A minibinder for a TetR family regulator from Flaviflexus

The target, a TetR family transcriptional regulator from Flaviflexus, possibly one domain of it: MRTKHARDPERRQRIVNSCLDSIVEYGVAGTSHRKIAALADVPLGSMTYYFDGMEDLLREAFGLFVEERTAELGQLMGDVESAEQLRDRYVSYVSDVLLDSHRNLVLTLELYTLAARKPDFRTLTGGWMAETQEALGRFVDEETAVHLDALIEGLSLHRALGQGGMDRTFVERAFDRVMGVSA

The starting minibinder, 63 residues long: SISPEAQQVGRIIGLAFAISVLKKDGASEEEIEGLKKLLEDLIRQFPDEEDQKNLREMSDEII

The predicted pose of the binder on its target:
């Protein structure tokens, strides 16, 4: 007996990745089974074969996005031994990767938009925040970890809306204020 | 391009994160309350009352 995943795992994964690509290009509102099937180069019928409607697919796609961000953070933090190393590594990651990635900015904004309207998606944003805070909490106290996460998400959302002026020095100063280190 | 709905959600959630950070940075209770009133005004601009409720709940969790 075949599961929705077992018959062609590469095709299913192409559909999930193409869903994310479609969201980056058109937003969630502009994404459809037809657009995703075209991007993934699969028959339209594959959409109902692998997924139980658009929300099931969106949850899988944004689940993958969150997993990718969490894995990146885990790799970033794997050999960190101090709050000072955390600060330097995370500032670089935020400044050079998160705030400079159109894909990250659009997907973050669209996920929060879904979570704001559909409580089922709040488990993804809540889980993402909790995982980030737990990773940071290995090196700073729990309150500081909450506020560093809030800083990153706020900067990402403002950047996605067109806010400029967030160079590395800006990010460094913001982190230092939250961590309680004065310049 | 980013839809007007997504832009409005971004303003609301971004402000909630900013309030969270400002509480850590020592903003006064008066300043925080002013920002929360702005947040509520932005939420009320959303036309659907269920969406407003969900946005408040999410904002409260962030703050």
């Amino acid at each position: 007996m075949r599961t929705k995943h077992a018959r062609d795992p590469e095709r299913r994964q192409r559909i999930v990745n193409s869903c994310l690509d479609s969201i980056v290009e058109y937003g969630v509102a502009g994404t459809s089974h037809r657009k995703i099937a075209a991007l993934a180069d699969v028959p339209l019928g594959s959409m109902t074969y692998y997924f139980d409607g658009m929300e099931d697919l969106l949850r899988e796609a944004f689940g993958l996005f969150v997993e990718e961000r969490t894995a990146e953070l885990g790799q970033l933090m794997g050999d960190v031994e101090s709050a000072e190393q955390l600060r330097d590594r995370y500032v670089s990651y935020v400044s050079d990767v998160l705030l400079d990635s159109h894909r990250n900015l659009v997907l973050t904004l669209e996920l929060y938009t879904l979570a704001a309207r559909k409580p089922d998606f709040r488990t993804l944003t809540g889980g993402w925040m909790a995982e980030t805070q737990e990773a940071l909490g290995r090196f700073v106290d729990e309150e500081t970890a909450v506020h560093l996460d809030a800083l990153i998400e706020g900067l990402s959302l403002h950047r996605a809306l067109g806010q400029g002026g967030m160079d590395r020095t800006f990010v460094e100063r913001a982190f230092d204020r939250v961590m309680g280190v004065s310049a | 391009s980013i839809s007007p709905e997504a832009q409005q959600v971004g303003r609301i959630i971004g402000l909630a994160f900013a309030i969270s950070v400002l509480k850590k940075d020592g903003a006064s209770e008066e300043e925080i309350e002013g920002l929360k009133k702005l947040l509520e005004d932005l939420i009320r601009q959303f036309p659907d009352e269920e969406d407003q409720k969900n946005l408040r709940e999410m904002s409260d969790e962030i703050i």

The site we are looking at is almost entirely helical. One stretch of the target, from V106 to M129, offers Y112, A115 and A116 alongside the charged R117 and R122. Another, from E143 to L161, presents H147, A150, G154, L157 and H158, with R177 and V178 nearby. Every structure and outcome you will meet here is computed, and none has been tested by experiment.

Each trial makes one or more substitutions in the working design, the best binder so far. We begin with the starting sequence, which the modelling cannot place on the target with confidence.

Trial 1. With V21L in place, the binder is predicted to bind the target less well. Leucine adds a carbon to a hydrophobic side chain in the binder's first helix. Neither version has a reliable placement, so we have no contacts to explain the result. We keep valine.

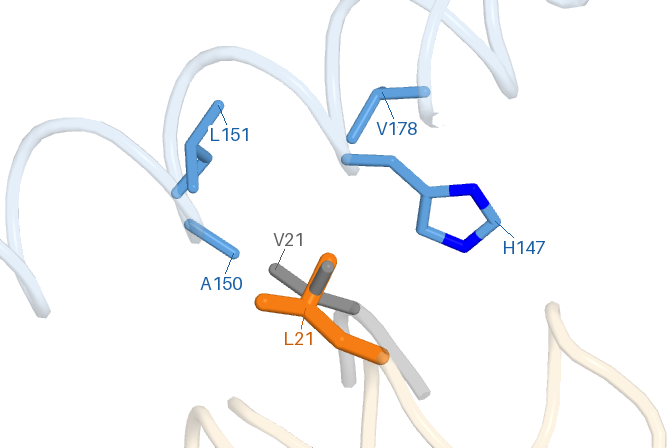
V21L near target H147, A150, L151 and V178, with the old side chain gray, the new one orange and the target's residues blue. Here and below, any dashes link polar atoms that lie close in one sampled model; the discussion ignores those that don't recur across predictions.

Trial 2. Computed for K24Q: roughly unaltered binding. We do now get contacts to look at. The glutamine, in the first helix, lies against target H147 and hydrogen bonds to it and to the backbone of V178. A neutral amide suits such partners, but it brings no clear gain, and the working design stays as it is.

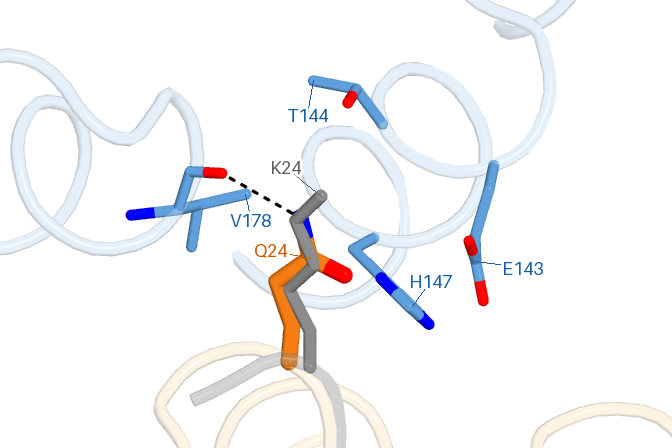
K24Q with target E143, T144, H147 and V178.

Trial 3. All told, the Q7V+V21L variant is expected to bind more weakly. Both substitutions are in the first helix, and the binder's position remains uncertain. V21L is already unfavorable alone, so we learn little about valine at 7. Neither is kept.

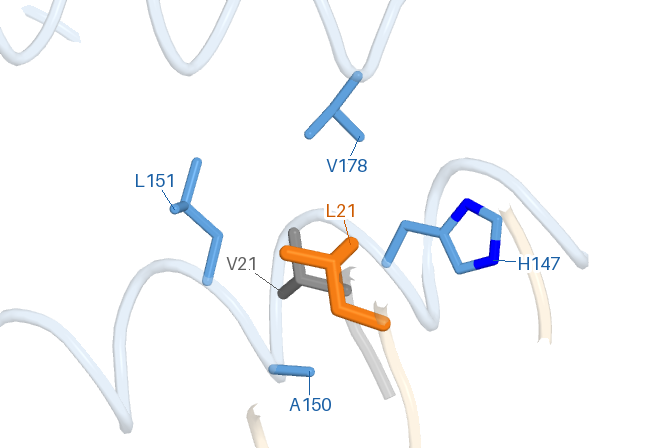
V21L with target H147, A150, L151 and V178.

Trial 4. Next comes I2V+F17H, and predicted binding worsens. One substitution shortens a side chain in the binder's opening loop, and the other puts a smaller, polar ring in the first helix. Losing hydrophobic surface may be the cost, but without a trustworthy complex we cannot check. We drop both.

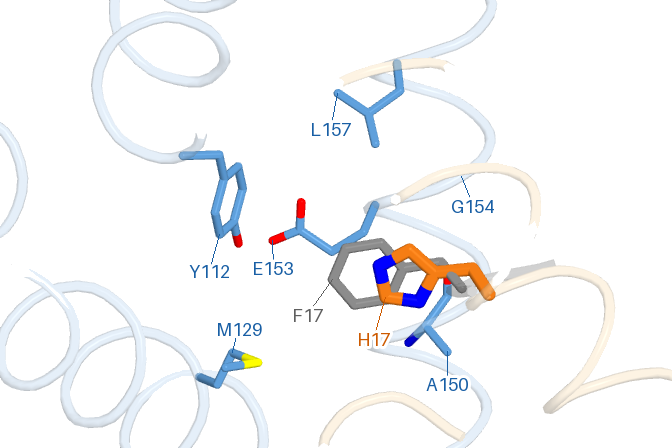
F17H with target Y112, M129, A150, E153, G154 and L157.

Trial 5. The thing to know about G10K is that it weakens the modelled interaction. A long, charged side chain appears in the first helix where there was none. Crowding is possible, though neither form docks convincingly enough to show it. Glycine stays.

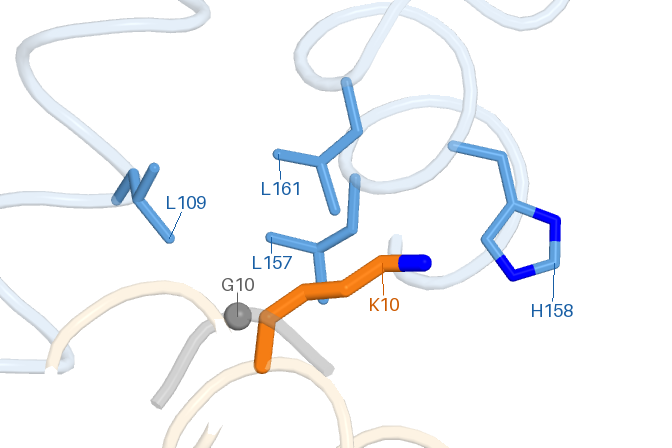
G10K with target L109, L157, H158 and L161.

Trial 6. For F17M+N54G, the prediction is a setback. The first helix loses an aromatic ring, and the third gains a glycine, which tends to destabilize helices. Either could matter, and again no dependable contacts help us decide. Both are discarded.

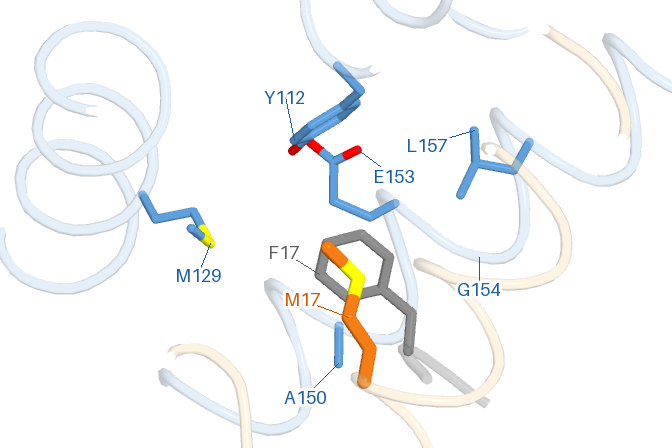
F17M with target Y112, M129, A150, E153, G154 and L157.

Trial 7. With R44K+M58F, the binder is predicted to bind far better, and it now takes up a well-defined position. F58, in the third helix, rests against target Y112, A115, A116 and R122. Small alanines plausibly leave room for a rigid ring, with the tyrosine and the arginine's carbon chain flanking it. K44, in the second helix, makes no lasting contact with the target. That points toward F58, although the substitutions arrive together and we cannot divide the credit. Both enter the working design.

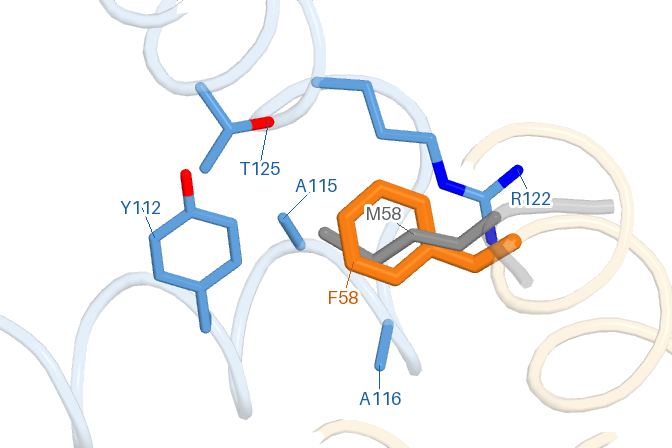
M58F with target Y112, A115, A116, R122 and T125.

Trial 8. Computed for I2M+E61Q: weaker binding. In the opening loop, methionine keeps isoleucine's contact with target L109 and also reaches E110. In the third helix, residue 61 only grazes R122 either way. Removing a negative charge near that arginine may hurt, as may a more flexible side chain at 2, but the contacts show no obvious loss. We keep neither.

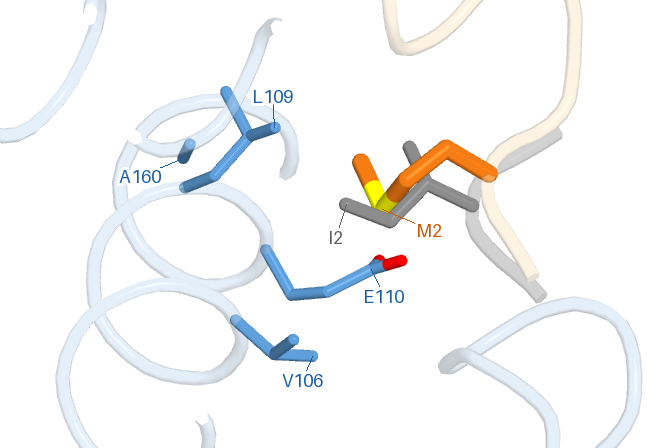
I2M with target V106, L109, E110 and A160.

Trial 9. The F46Y+I62V variant is expected to bind much more weakly, and its placement becomes unreliable. Beforehand, the binder's F46, in a loop, just brushes target R117, and I62, in the third helix, just brushes M129. Such light contacts hardly explain so large an effect. Perhaps the added hydroxyl or the shorter side chain disturbs the binder's own packing. Both are set aside.

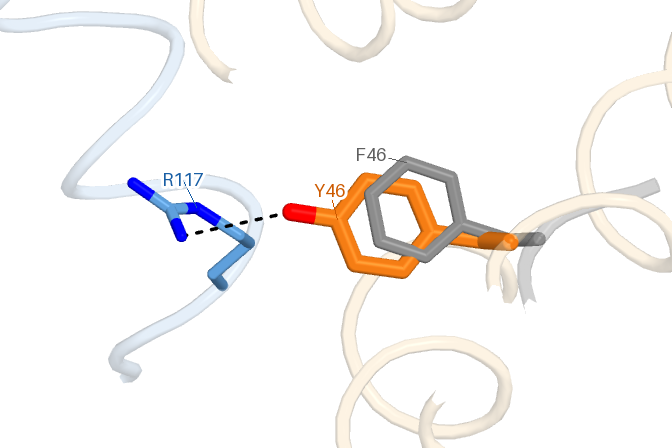
F46Y with target R117.

Trial 10. Now take Q7K+L38A: predicted binding improves. Lysine at 7 leans on target L161, as glutamine did, presumably through its carbon chain. Residue 38, in the second helix, has no persistent target contact in either form. Elsewhere, the binder's I2 gains packing against V106, while the backbone of its S20 loses a hydrogen bond to H147. This suggests a small shift in seating, which we cannot assign to either substitution. We carry both forward.

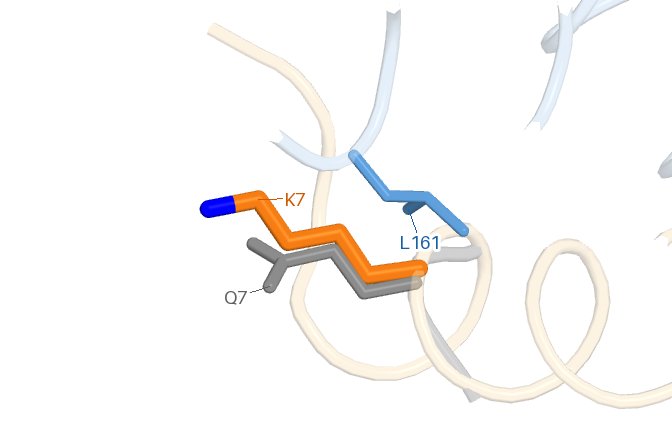
Q7K with target L161.

Trial 11. G14T greatly weakens the modelled interaction. The glycine, in the first helix, lightly meets target L157 and H158, and with threonine the binder can no longer be placed reliably. The likely reason is space: where helices approach closely, even a modest branched side chain can hold them apart. Glycine stays.

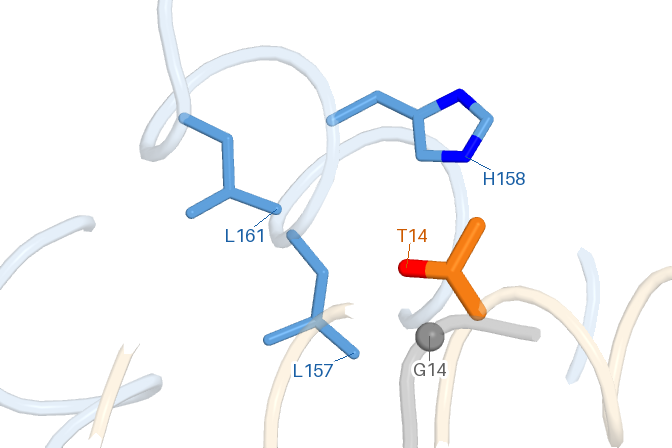
G14T with target L157, H158 and L161.

Trial 12. For G10I+K24R, the prediction is a large setback, with no convincing complex. In the working design, G10 sits just within reach of target L109, T113, L157 and L161. The binder's K24 forms a salt bridge with E143, hydrogen bonds to T144 and lies against H147 and V178. Arginine keeps the charge but changes the shape, while isoleucine adds bulk. Since G10K also fared poorly, crowding at 10 is a reasonable suspect, though this pair cannot prove it. Neither is kept.

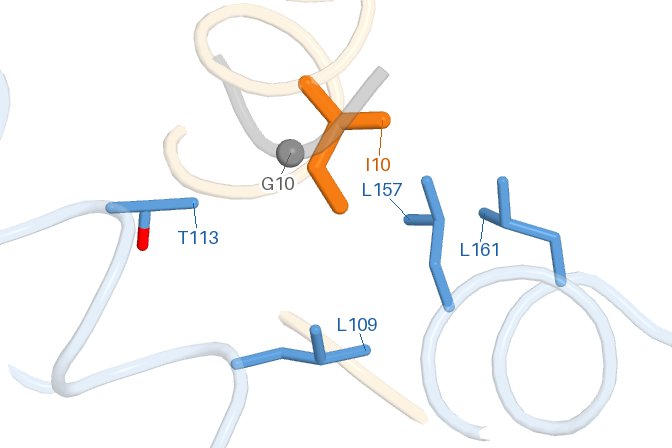
G10I with target L109, T113, L157 and L161.

Trial 13. With S20M in place, the binder is predicted to bind far worse and loses its defined position. Serine, in the first helix, only skims target H147 and A150. A light contact need not mean an empty pocket, and methionine is probably too long for this gap. We keep serine.

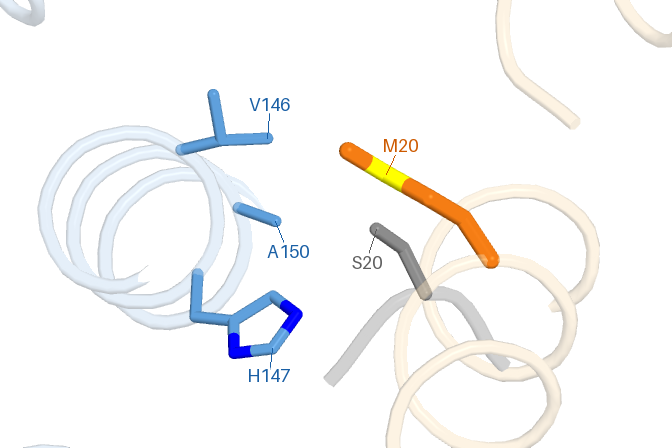
S20M with target V146, H147 and A150.

Trial 14. Computed for G14S+F58L: much weaker binding, and an uncertain placement. Serine adds a side chain close to target L157 and H158, where threonine already fared badly. Leucine removes the ring that sat against Y112, A115, A116 and R122. Either could account for the loss, and we drop both.

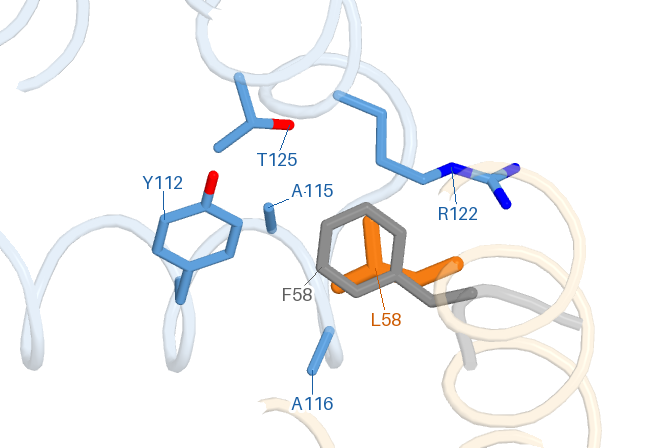
F58L with target Y112, A115, A116, R122 and T125.

Trial 15. All told, I2M+E61K is expected to bind much more weakly. Methionine keeps target L109 and E110 but gives up isoleucine's contact with V106. Lysine at 61 loses glutamate's faint contact with R122, and like charges may repel there. The drop is larger than with I2M+E61Q, which fits that idea, but the working design has also changed since then. Neither is retained.

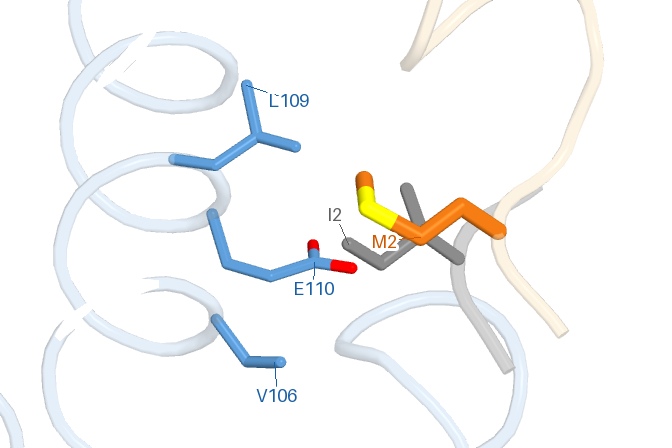
I2M with target V106, L109 and E110.

Trial 16. Turning to E5Q+D51N, predicted binding worsens sharply. The binder's E5, in the first helix, and D51, in the third, both form salt bridges with target R117, and E5 also packs against it. Their amide counterparts scarcely reach it. Because the shapes hardly change, lost charge is the natural explanation, though we cannot say which acid matters more. Both acids stay.

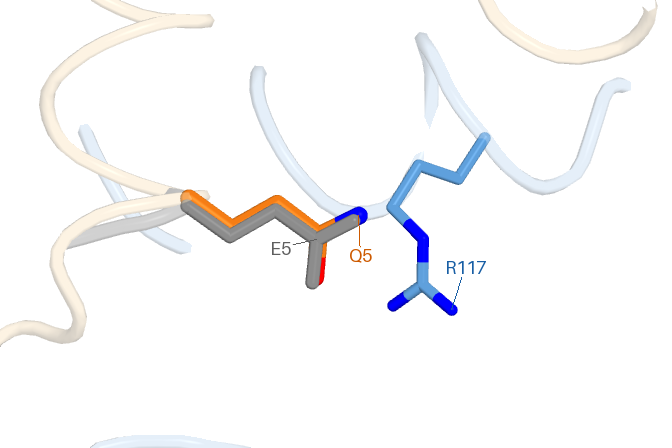
E5Q with target R117.

Trial 17. F58K greatly weakens the modelled interaction, leaving no reliable placement. Here position 58 changes alone. A flexible, positive side chain replaces the ring against target Y112, A115 and A116, right beside the positive R122. Together with the methionine and leucine variants, this suggests that the patch suits an aromatic ring. Phenylalanine stays.

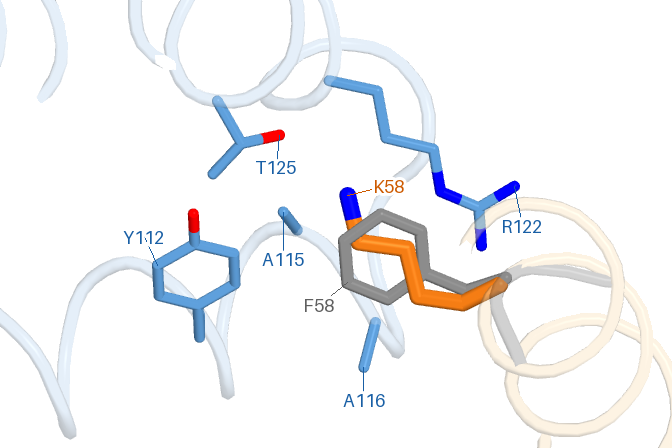
F58K laid onto the earlier design's pose, with target Y112, A115, A116, R122 and T125.

Trial 18. For A18K, the prediction is a large improvement. Residue 18, in the first helix, makes only marginal contact with target H158 before and after. The new packing is elsewhere, between the binder's L55 and target A116. The lysine may adjust how the helices sit, but its own contacts do not explain the gain. It joins the working design.

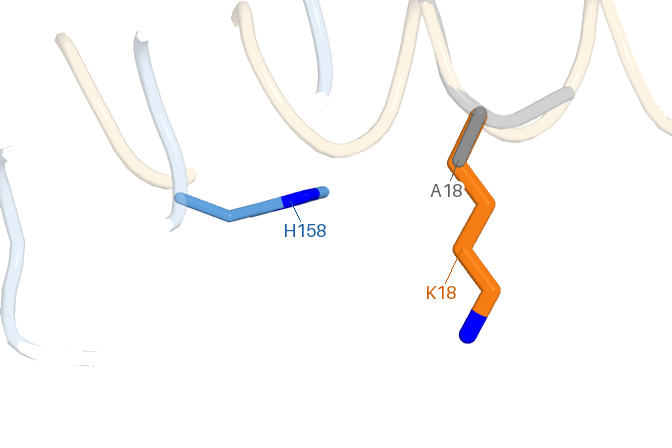
A18K with target H158.

That leaves our best design, carrying Q7K+A18K+L38A+R44K+M58F. It has a confidently modelled interface and is predicted to bind far better than the starting sequence.

The final sequence: SISPEAKQVGRIIGLAFKISVLKKDGASEEEIEGLKKALEDLIKQFPDEEDQKNLREFSDEII

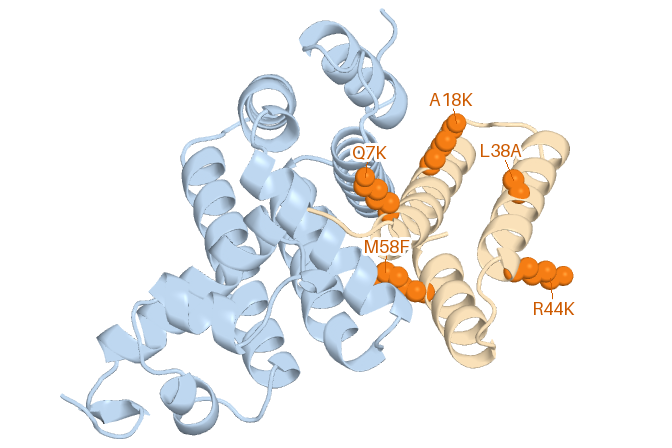
The whole final complex, with the target pale blue, the binder pale orange and the side chains that differ from the start as orange spheres.

So what does this target want? The predictions favor a hydrophobic face on the binder's first helix, backed by the third. Binder I13 lies against target Y112, A116 and L157, F17 spans Y112, M129 and the stretch from A150 to L157, and V21 meets A150 and L151. From the third helix, an aromatic F58 covers Y112, A115, A116 and R122, with L55 also on A116. Toward the edges, I2 meets V106 and L109, K7 and R11 lean on L161, and K24 rests on H147.

Around that core, the models favor acids facing the target's arginines: D51 with R117, E57 with R122 and D25 with R177. Of these, only D51 is varied here, together with E5, and that pair is best left charged. Lysine is favored at 18, for reasons the contacts leave open.

Finally, the predictions argue against added bulk at binder G10, G14 and S20, against lengthening V21, and against giving up the ring at 58. Less firmly, since these change only in pairs, they favor keeping phenylalanine at 17 and glutamate at 61.